# Nanobody recognition of a surface on the flagellar brake protein YcgR

An arginine on a β-strand, with a long flank for packing and a charged tip for polar bonds, is the most distinctive residue of this site on the flagellar brake protein YcgR from Thauera aminoaromatica. The site also includes hydrophobic strand residues and loops bearing another arginine and an aspartate. All structures and outcomes here are computed, resting on a structure prediction model's interface score without experimental confirmation.

Target sequence: MAELSTPSPASPAPLDGGRGDELEKFTLRGARQILQLLQDLITHRGLITAHTGGGHSFMTAVLKVDEERGRVVLDPSPDPQANRRALAAPRLTCVTQLDGIRIQFPLVGLGEGQDKGRPALFAPLPAEMLRLQRREFYRLQVPLAHELSCLLKAEDLARKPVEVSARVIDIGAGGVAVVVPTGAAEFVIGGTLPACRLALPDGEPIELDLEVRNLNRQTQRNGTEQLRVGLRFAALPRAADTRIQRYIFKTERALNAKARGGL

Starting nanobody sequence: QVQLVESGGGMVQPGGSLRLSCAASGFTFSTYAMSWVRRAPGKGPEWVSTISPLGGSTSYADSVKGRFTISRDNAKNTLYLQMNSLKPEDTALYYCARDLDYWDSTFDIWGQGTQVTVSS

Backbone model:
Amino acid sequence: MAELSTPSPASPAPLDGGRGDELEKFTLRGARQILQLLQDLITHRGLITAHTGGGHSFMTAVLKVDEERGRVVLDPSPDPQANRRALAAPRLTCVTQLDGIRIQFPLVGLGEGQDKGRPALFAPLPAEMLRLQRREFYRLQVPLAHELSCLLKAEDLARKPVEVSARVIDIGAGGVAVVVPTGAAEFVIGGTLPACRLALPDGEPIELDLEVRNLNRQTQRNGTEQLRVGLRFAALPRAADTRIQRYIFKTERALNAKARGGL
Amino acid sequence: QVQLVESGGGMVQPGGSLRLSCAASGFTFSTYAMSWVRRAPGKGPEWVSTISPLGGSTSYADSVKGRFTISRDNAKNTLYLQMNSLKPEDTALYYCARDLDYWDSTFDIWGQGTQVTVSS
């Protein structure tokens, strides 16, 4: 297809491994499914960024699947140093896109050799492959002008209830990141914040339960201390999901139009 | 329009060298394996060499191994064949071909060819 001839963006970063349980439902583990997805990459000529660790990566492609021997065959790098790093790495994290779908999979046991006199890199078939639509991994950076907020029902240090109005800095299908003043509440990774309220620009706030996934202390340019809180949506109703996806879509379209015309 | 255009052929004495080029356009060059195929007078096509899409793997016919080097510059959409120690047997029309399957070569697009003549 002509649409499929467009190469994926260079060097996409792997998804954070700390989200493994959230990504489980998008993980293929069936041998037949894995073989078919690898074959699709071959058929559509998907270019792959293989991450070797330490911030290093190289471009490759699946040249074939050797089903009989249970291995995948990769295009070596023309840079010998990239090949040496790949062979020394305990695993490769391979990232690519196919028709707008993000694909990520590990390869372990990479070796070099020849097939029909042709050099290549070989690895056992991956035991799993992630297959994600854009909405399943994308996070919109919320424009400051939108003043998106989330009312958090949390606890203070004395375990007394407090309500904190937190600014939303990014939003995706699975959650939000917010900022609060340091000390506004006590947050515990894995803790649940029931009945929070997410305010989108049009319509009533969305009531939802949030789970704390990460915490990062930040210092603003003006010296103010704040806490970045990563929050996962628990049991998101379909109507709420639809509203969030609509907001993301509209905002992204508006930002893209501004970038083309607003320089 | 998908196009492959070869150049760099000519007349050369035995033992000489030539470098062939193939300019590709109209498709995403870096996602395809590429091959050189030649046709000598009175003979059918003979596969010469193949290079993988990202250039990390090369292969050669026994008749040219050690003398010819295939390479590609994906930034310039160009395939090359460096031919050294040329012999009269290398006299042929050399074609650049887009290869759909690196392992079981299936050529769907060909250039017009460039003539190489090796003679005293």

Numbering is sequential along each chain rather than by an antibody scheme, and edits always concern the binder. The strand arginine is target Arg118, which both CDR2 and CDR3 of the starting nanobody touch. Binder Tyr102 and Trp103 rest against it and target Leu63. CDR1 meets target Arg45 and Leu47, while CDR2 hydrogen-bonds to target Asp75.

## CDR3 and its neighbouring loops

The first design changes Thr31 to Tyr, Ser52 to Asn and Tyr102 to Asp, and the modelled interaction gets much weaker. Originally, Thr31 lies against target Arg45 and Leu47, Ser52 hydrogen-bonds to target Asp75, and Tyr102 covers target Leu63 and Arg118. No reliable pose emerges afterwards, and the loss cannot be assigned to any one edit. The starting nanobody remains the running best.

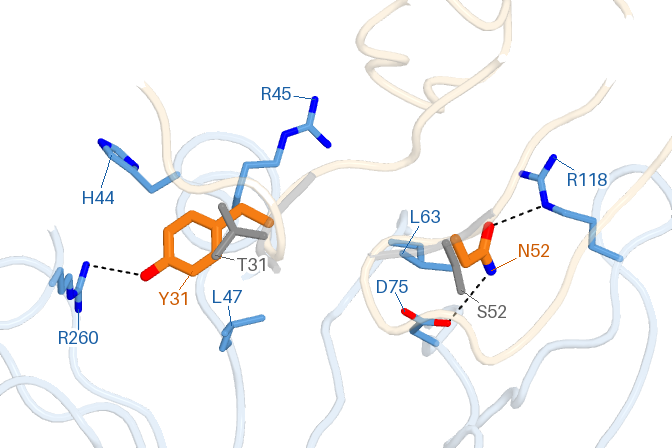
Thr31 to Tyr and Ser52 to Asn, with old side chains gray, new ones orange and target residues, including Arg45, Leu47 and Asp75, blue. These views use one predicted model apiece and draw its polar contacts as dashes; only those that persist from model to model count as bonds in the text.

Changing only Tyr102 to Leu is also far inferior by the score. Besides its packing, the tyrosine makes a backbone hydrogen bond to target Arg118, whereas the leucine design cannot be placed with confidence. In this background, the broad ring may help to seat CDR3.

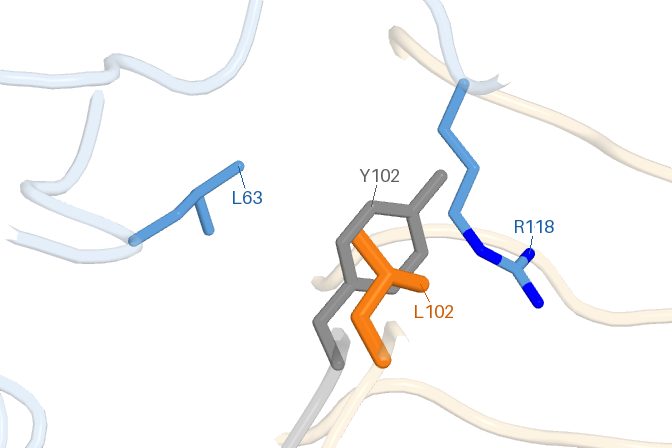
Tyr102 to Leu beside target Leu63 and Arg118.

With Asp104 to Glu and Thr106 to Ala, the modelled interaction is essentially unchanged, and neither edit is kept. The longer acid preserves the salt bridge to target Lys116, and position 106 has no stable contact in either form. Some packing by binder Leu54 and Trp103 shifts or lapses without apparent net cost.

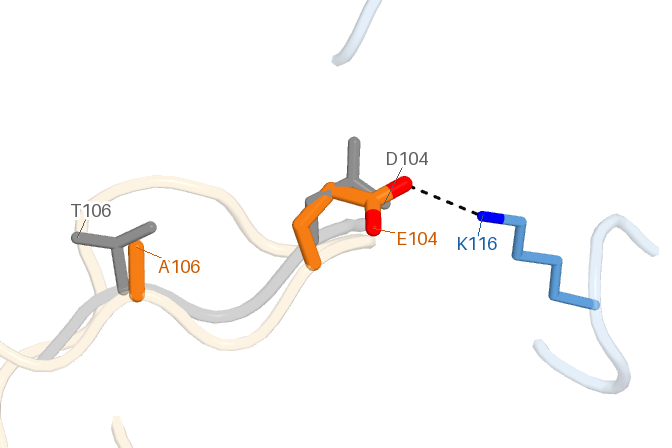
Asp104 to Glu and Thr106 to Ala, with target Lys116.

The next design combines Thr50 to Tyr, Leu100 to Arg and Tyr102 to Leu; the modelled interaction gets stronger, making this the running best. Tyr50 in CDR2 lies against target Arg118 as the threonine does, and Arg100 retains the backbone hydrogen bond to target Arg45. Leu102 keeps target Leu63 but releases Arg118, while binder Trp103 gains a hydrogen bond to target Asp115 and a backbone bond to Arg118. Since Leu102 alone fares badly, its value evidently depends on one or both accompanying edits. Possibly the ring at position 50 replaces packing surrendered at 102.

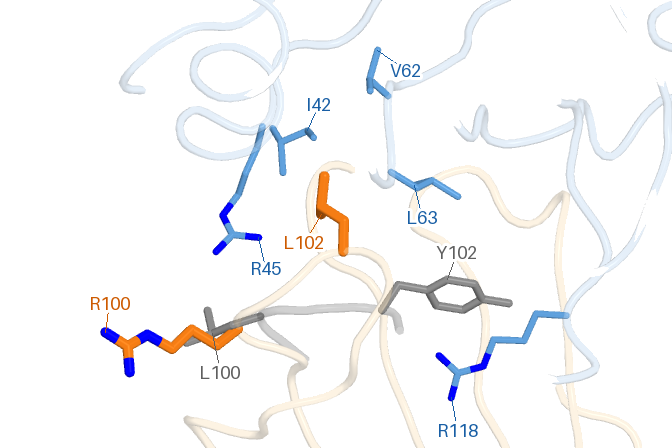
Tyr102 to Leu and Leu100 to Arg near target Ile42, Arg45, Leu63 and Arg118.

Reverting Arg100 to Leu and Leu102 to Tyr, together with Asp104 to Glu, weakens the modelled interaction. Position 100 keeps its backbone bond, and Tyr102 spreads across target Leu63, Val73, Asp115 and Arg118. However, binder Trp103 loses target Leu63, Val73 and the Asp115 hydrogen bond, suggesting that the rings compete for one surface. Glu104 also lacks the aspartate's salt bridges to target Lys64 and Lys116.

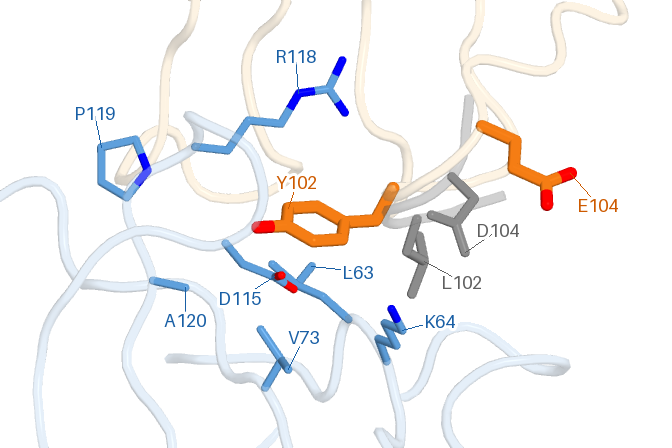
Leu102 to Tyr and Asp104 to Glu, with target Leu63, Lys64, Val73, Asp115 and Arg118.

A design carrying Asp101 to Ser, Leu102 to Tyr, Thr106 to Lys and Ile109 to Tyr is about level by the score and is not carried forward. Tyr102 regains target Arg118, while binder Trp103 loses its Leu63 packing and its bonds to Asp115 and Arg118. Ser101 grazes target Arg45, and binder Tyr32 gains a hydrogen bond to that arginine, so gains and losses may cancel. Positions 106 and 109 still make no lasting contact.

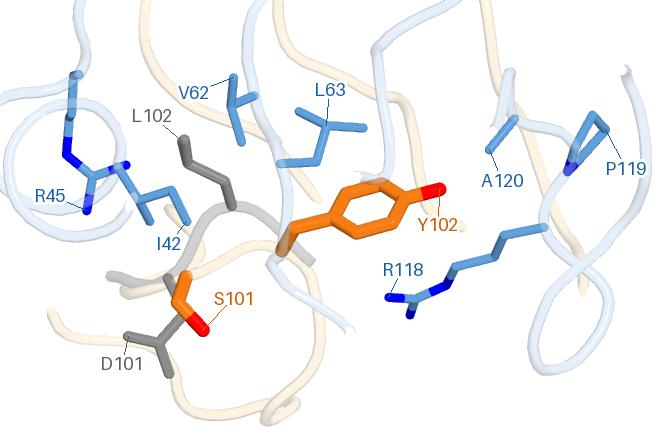
Leu102 to Tyr and Asp101 to Ser near target Arg45, Leu63 and Arg118.

Combining Arg100 to Leu, Leu102 to Tyr and Thr106 to Arg proves inferior by the score. The backbone bond at 100 survives, but the pose shifts: position 102 leaves target Leu63 to hydrogen-bond with Arg45, and binder Ser59 loses target Arg118. Position 106, previously without a steady partner, now puts a positive charge near target Arg118. Repulsion may contribute, despite a new salt bridge from binder Asp101 to that residue.

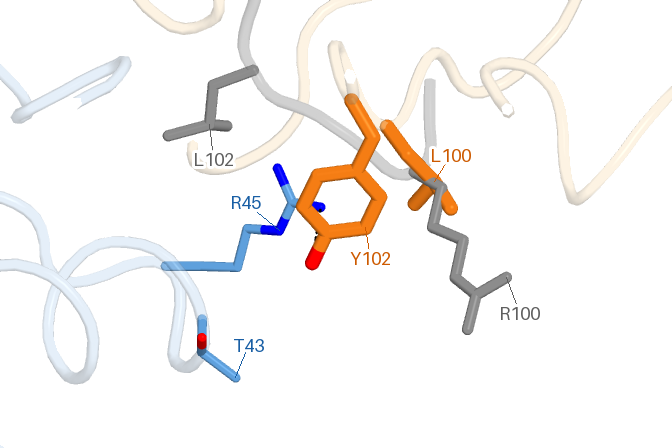
Leu102 to Tyr and Arg100 to Leu near target Thr43 and Arg45, with the old binder superimposed on the new pose.

## The surroundings of target Arg118

Editing Ser59 to Asp, Ser105 to Thr and Thr106 to Lys makes the modelled interaction slightly stronger, and all three enter the running best. In CDR2, Asp59 replaces a hydrogen bond to target Arg118 with a salt bridge while still lying against it. In CDR3, Thr105 hydrogen-bonds to the same arginine, which the serine only brushes. Both suit a positively charged hydrogen-bond donor, although neither edit is isolated. Lys106 has no persistent contact.

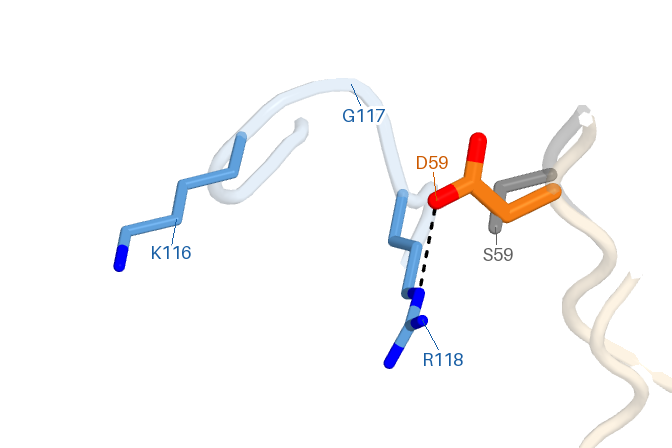
Ser59 to Asp beside target Lys116, Gly117 and Arg118.

After Arg100 to Leu, Thr105 to Ser and Lys106 to Arg, the modelled interaction is much weaker. The edits affect the residue whose backbone bonds to target Arg45 and the threonine that bonds to target Arg118. Arg106 could again meet a like charge, but there is no dependable pose in which to check this.

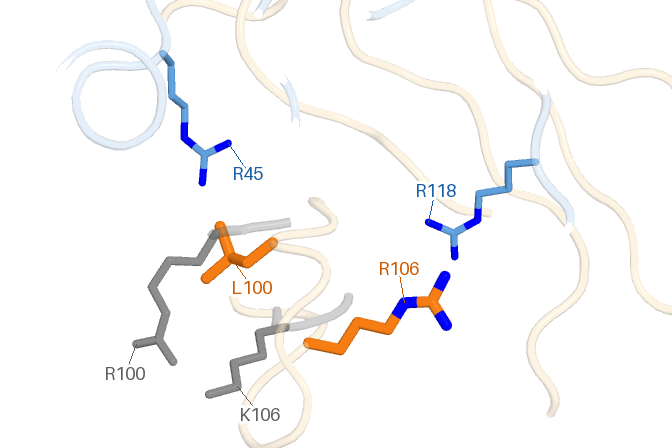
Arg100 to Leu and Lys106 to Arg, with target Arg45 and Arg118.

The design pairing Tyr50 to Met with Arg100 to Gln is inferior to the running best by the score. Met50 still touches target Arg118, and Gln100 keeps the backbone bond to target Arg45, so the direct contacts do not explain the result. Elsewhere, binder Pro53 and Trp103 lose target Leu63, and binder Gly56 loses a backbone bond to target Asp75, suggesting that the loops sit less snugly.

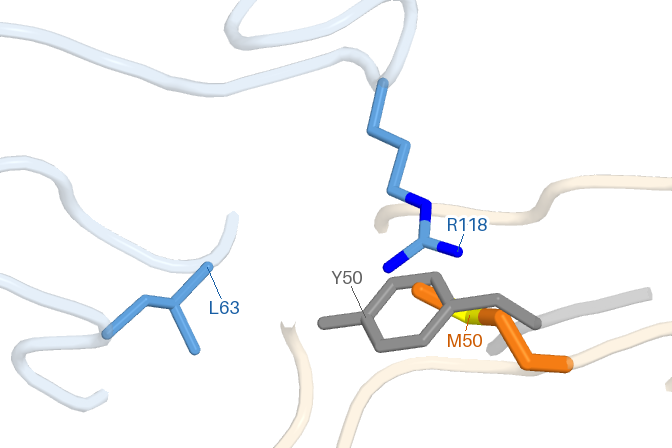
Tyr50 to Met near target Leu63 and Arg118.

Asp59 to Val with Leu102 to Trp likewise weakens the modelled interaction. Valine keeps the packing against target Arg118 but cannot form the salt bridge, although binder Asp99 gains one there. Whereas Leu102 touches target Ile42 and Leu63, Trp102 occupies much of the surface used by binder Trp103, which loses target Leu63 and Val73. The larger residue seems to gain its contacts partly at its neighbour's expense.

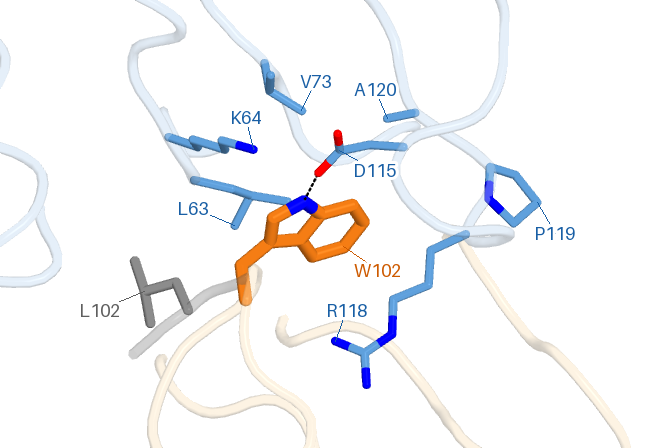
Leu102 to Trp among target Leu63, Lys64, Val73, Asp115 and Arg118.

## The periphery of CDR3

Changing Asp101 to Ser and Ile109 to Tyr is slightly superior by the score, and this design becomes the running best. Neither position contacts the target steadily before or after, so the contacts offer no explanation. An indirect effect on loop shape or charge is possible.

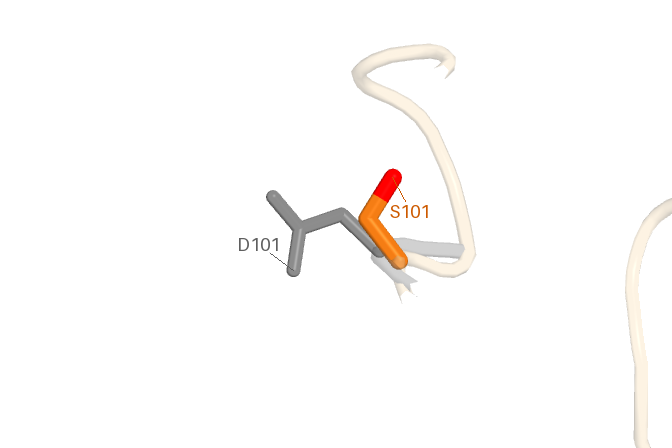
Asp101 to Ser, with no target residue close enough to be drawn.

## The target loops bearing Asp75 and Arg45

The single edit Ser52 to His makes the modelled interaction far weaker. The serine hydrogen-bonds to target Asp75, whereas the histidine design yields no trustworthy pose. A small hydroxyl probably fits here where a larger polar group does not, consistent with the earlier design containing Asn52.

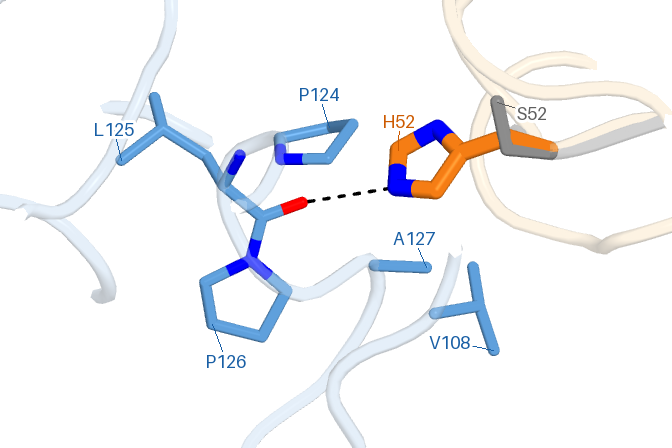
Ser52 to His near target Val108, Pro124, Leu125 and Pro126, with the old binder superimposed on the new pose.

Together, Tyr32 to Glu, Tyr50 to Met and Leu102 to Val are inferior by the score and are discarded. Glu32 in CDR1 adds a salt bridge to its packing against target Arg45, and Met50 retains target Arg118. The shorter Val102 keeps target Leu63 and gains a backbone bond to Arg118, but no longer reaches Ile42. Binder Trp103 loses target Asp115, binder Gly56 loses target Asp75, and binder Arg100 approaches the like-charged target Arg45. These costs plausibly outweigh the new bonds.

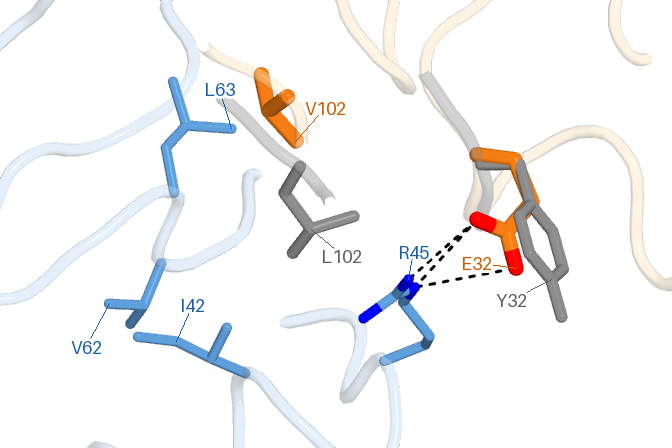
Leu102 to Val and Tyr32 to Glu near target Ile42, Arg45, Val62 and Leu63.

## The whole interface

The best design overall carries Thr50 to Tyr, Ser59 to Asp, Leu100 to Arg, Asp101 to Ser, Tyr102 to Leu, Ser105 to Thr, Thr106 to Lys and Ile109 to Tyr. It is far superior to the start by the score, and its interface is confidently predicted.

Final sequence: QVQLVESGGGMVQPGGSLRLSCAASGFTFSTYAMSWVRRAPGKGPEWVSYISPLGGSTDYADSVKGRFTISRDNAKNTLYLQMNSLKPEDTALYYCARDRSLWDTKFDYWGQGTQVTVSS

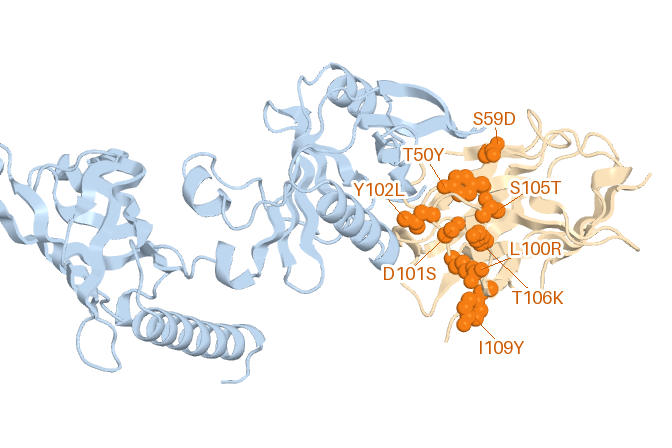
The final complex, with the target pale blue, the binder pale orange and side chains that differ from the start as orange spheres.

The predictions favor a binder that surrounds target Arg118 with an aromatic ring at position 50, an acid at 59 and a hydroxyl at 105, although these arrive only in combined edits. They favor Trp103 lying across target Leu63, Lys64 and Val73 and bonding to Asp115 and Arg118. Beside it, a medium-sized hydrophobic Leu102 suits target Ile42 and Leu63 when binder Tyr50 and Arg100 are present. Every design that replaces Arg100 fares worse, though always alongside other edits and without a clear side-chain contact to explain why.

Around the target loops, the favored arrangement keeps a small Ser52 against target Asp75, hydrophobic Leu54 against target Leu47, Met59 and Thr60, and Thr31 and Tyr32 against target Arg45. The predictions argue against bulk at 52 and, less firmly, against Met50, Arg106 and a ring at 102 that displaces binder Trp103.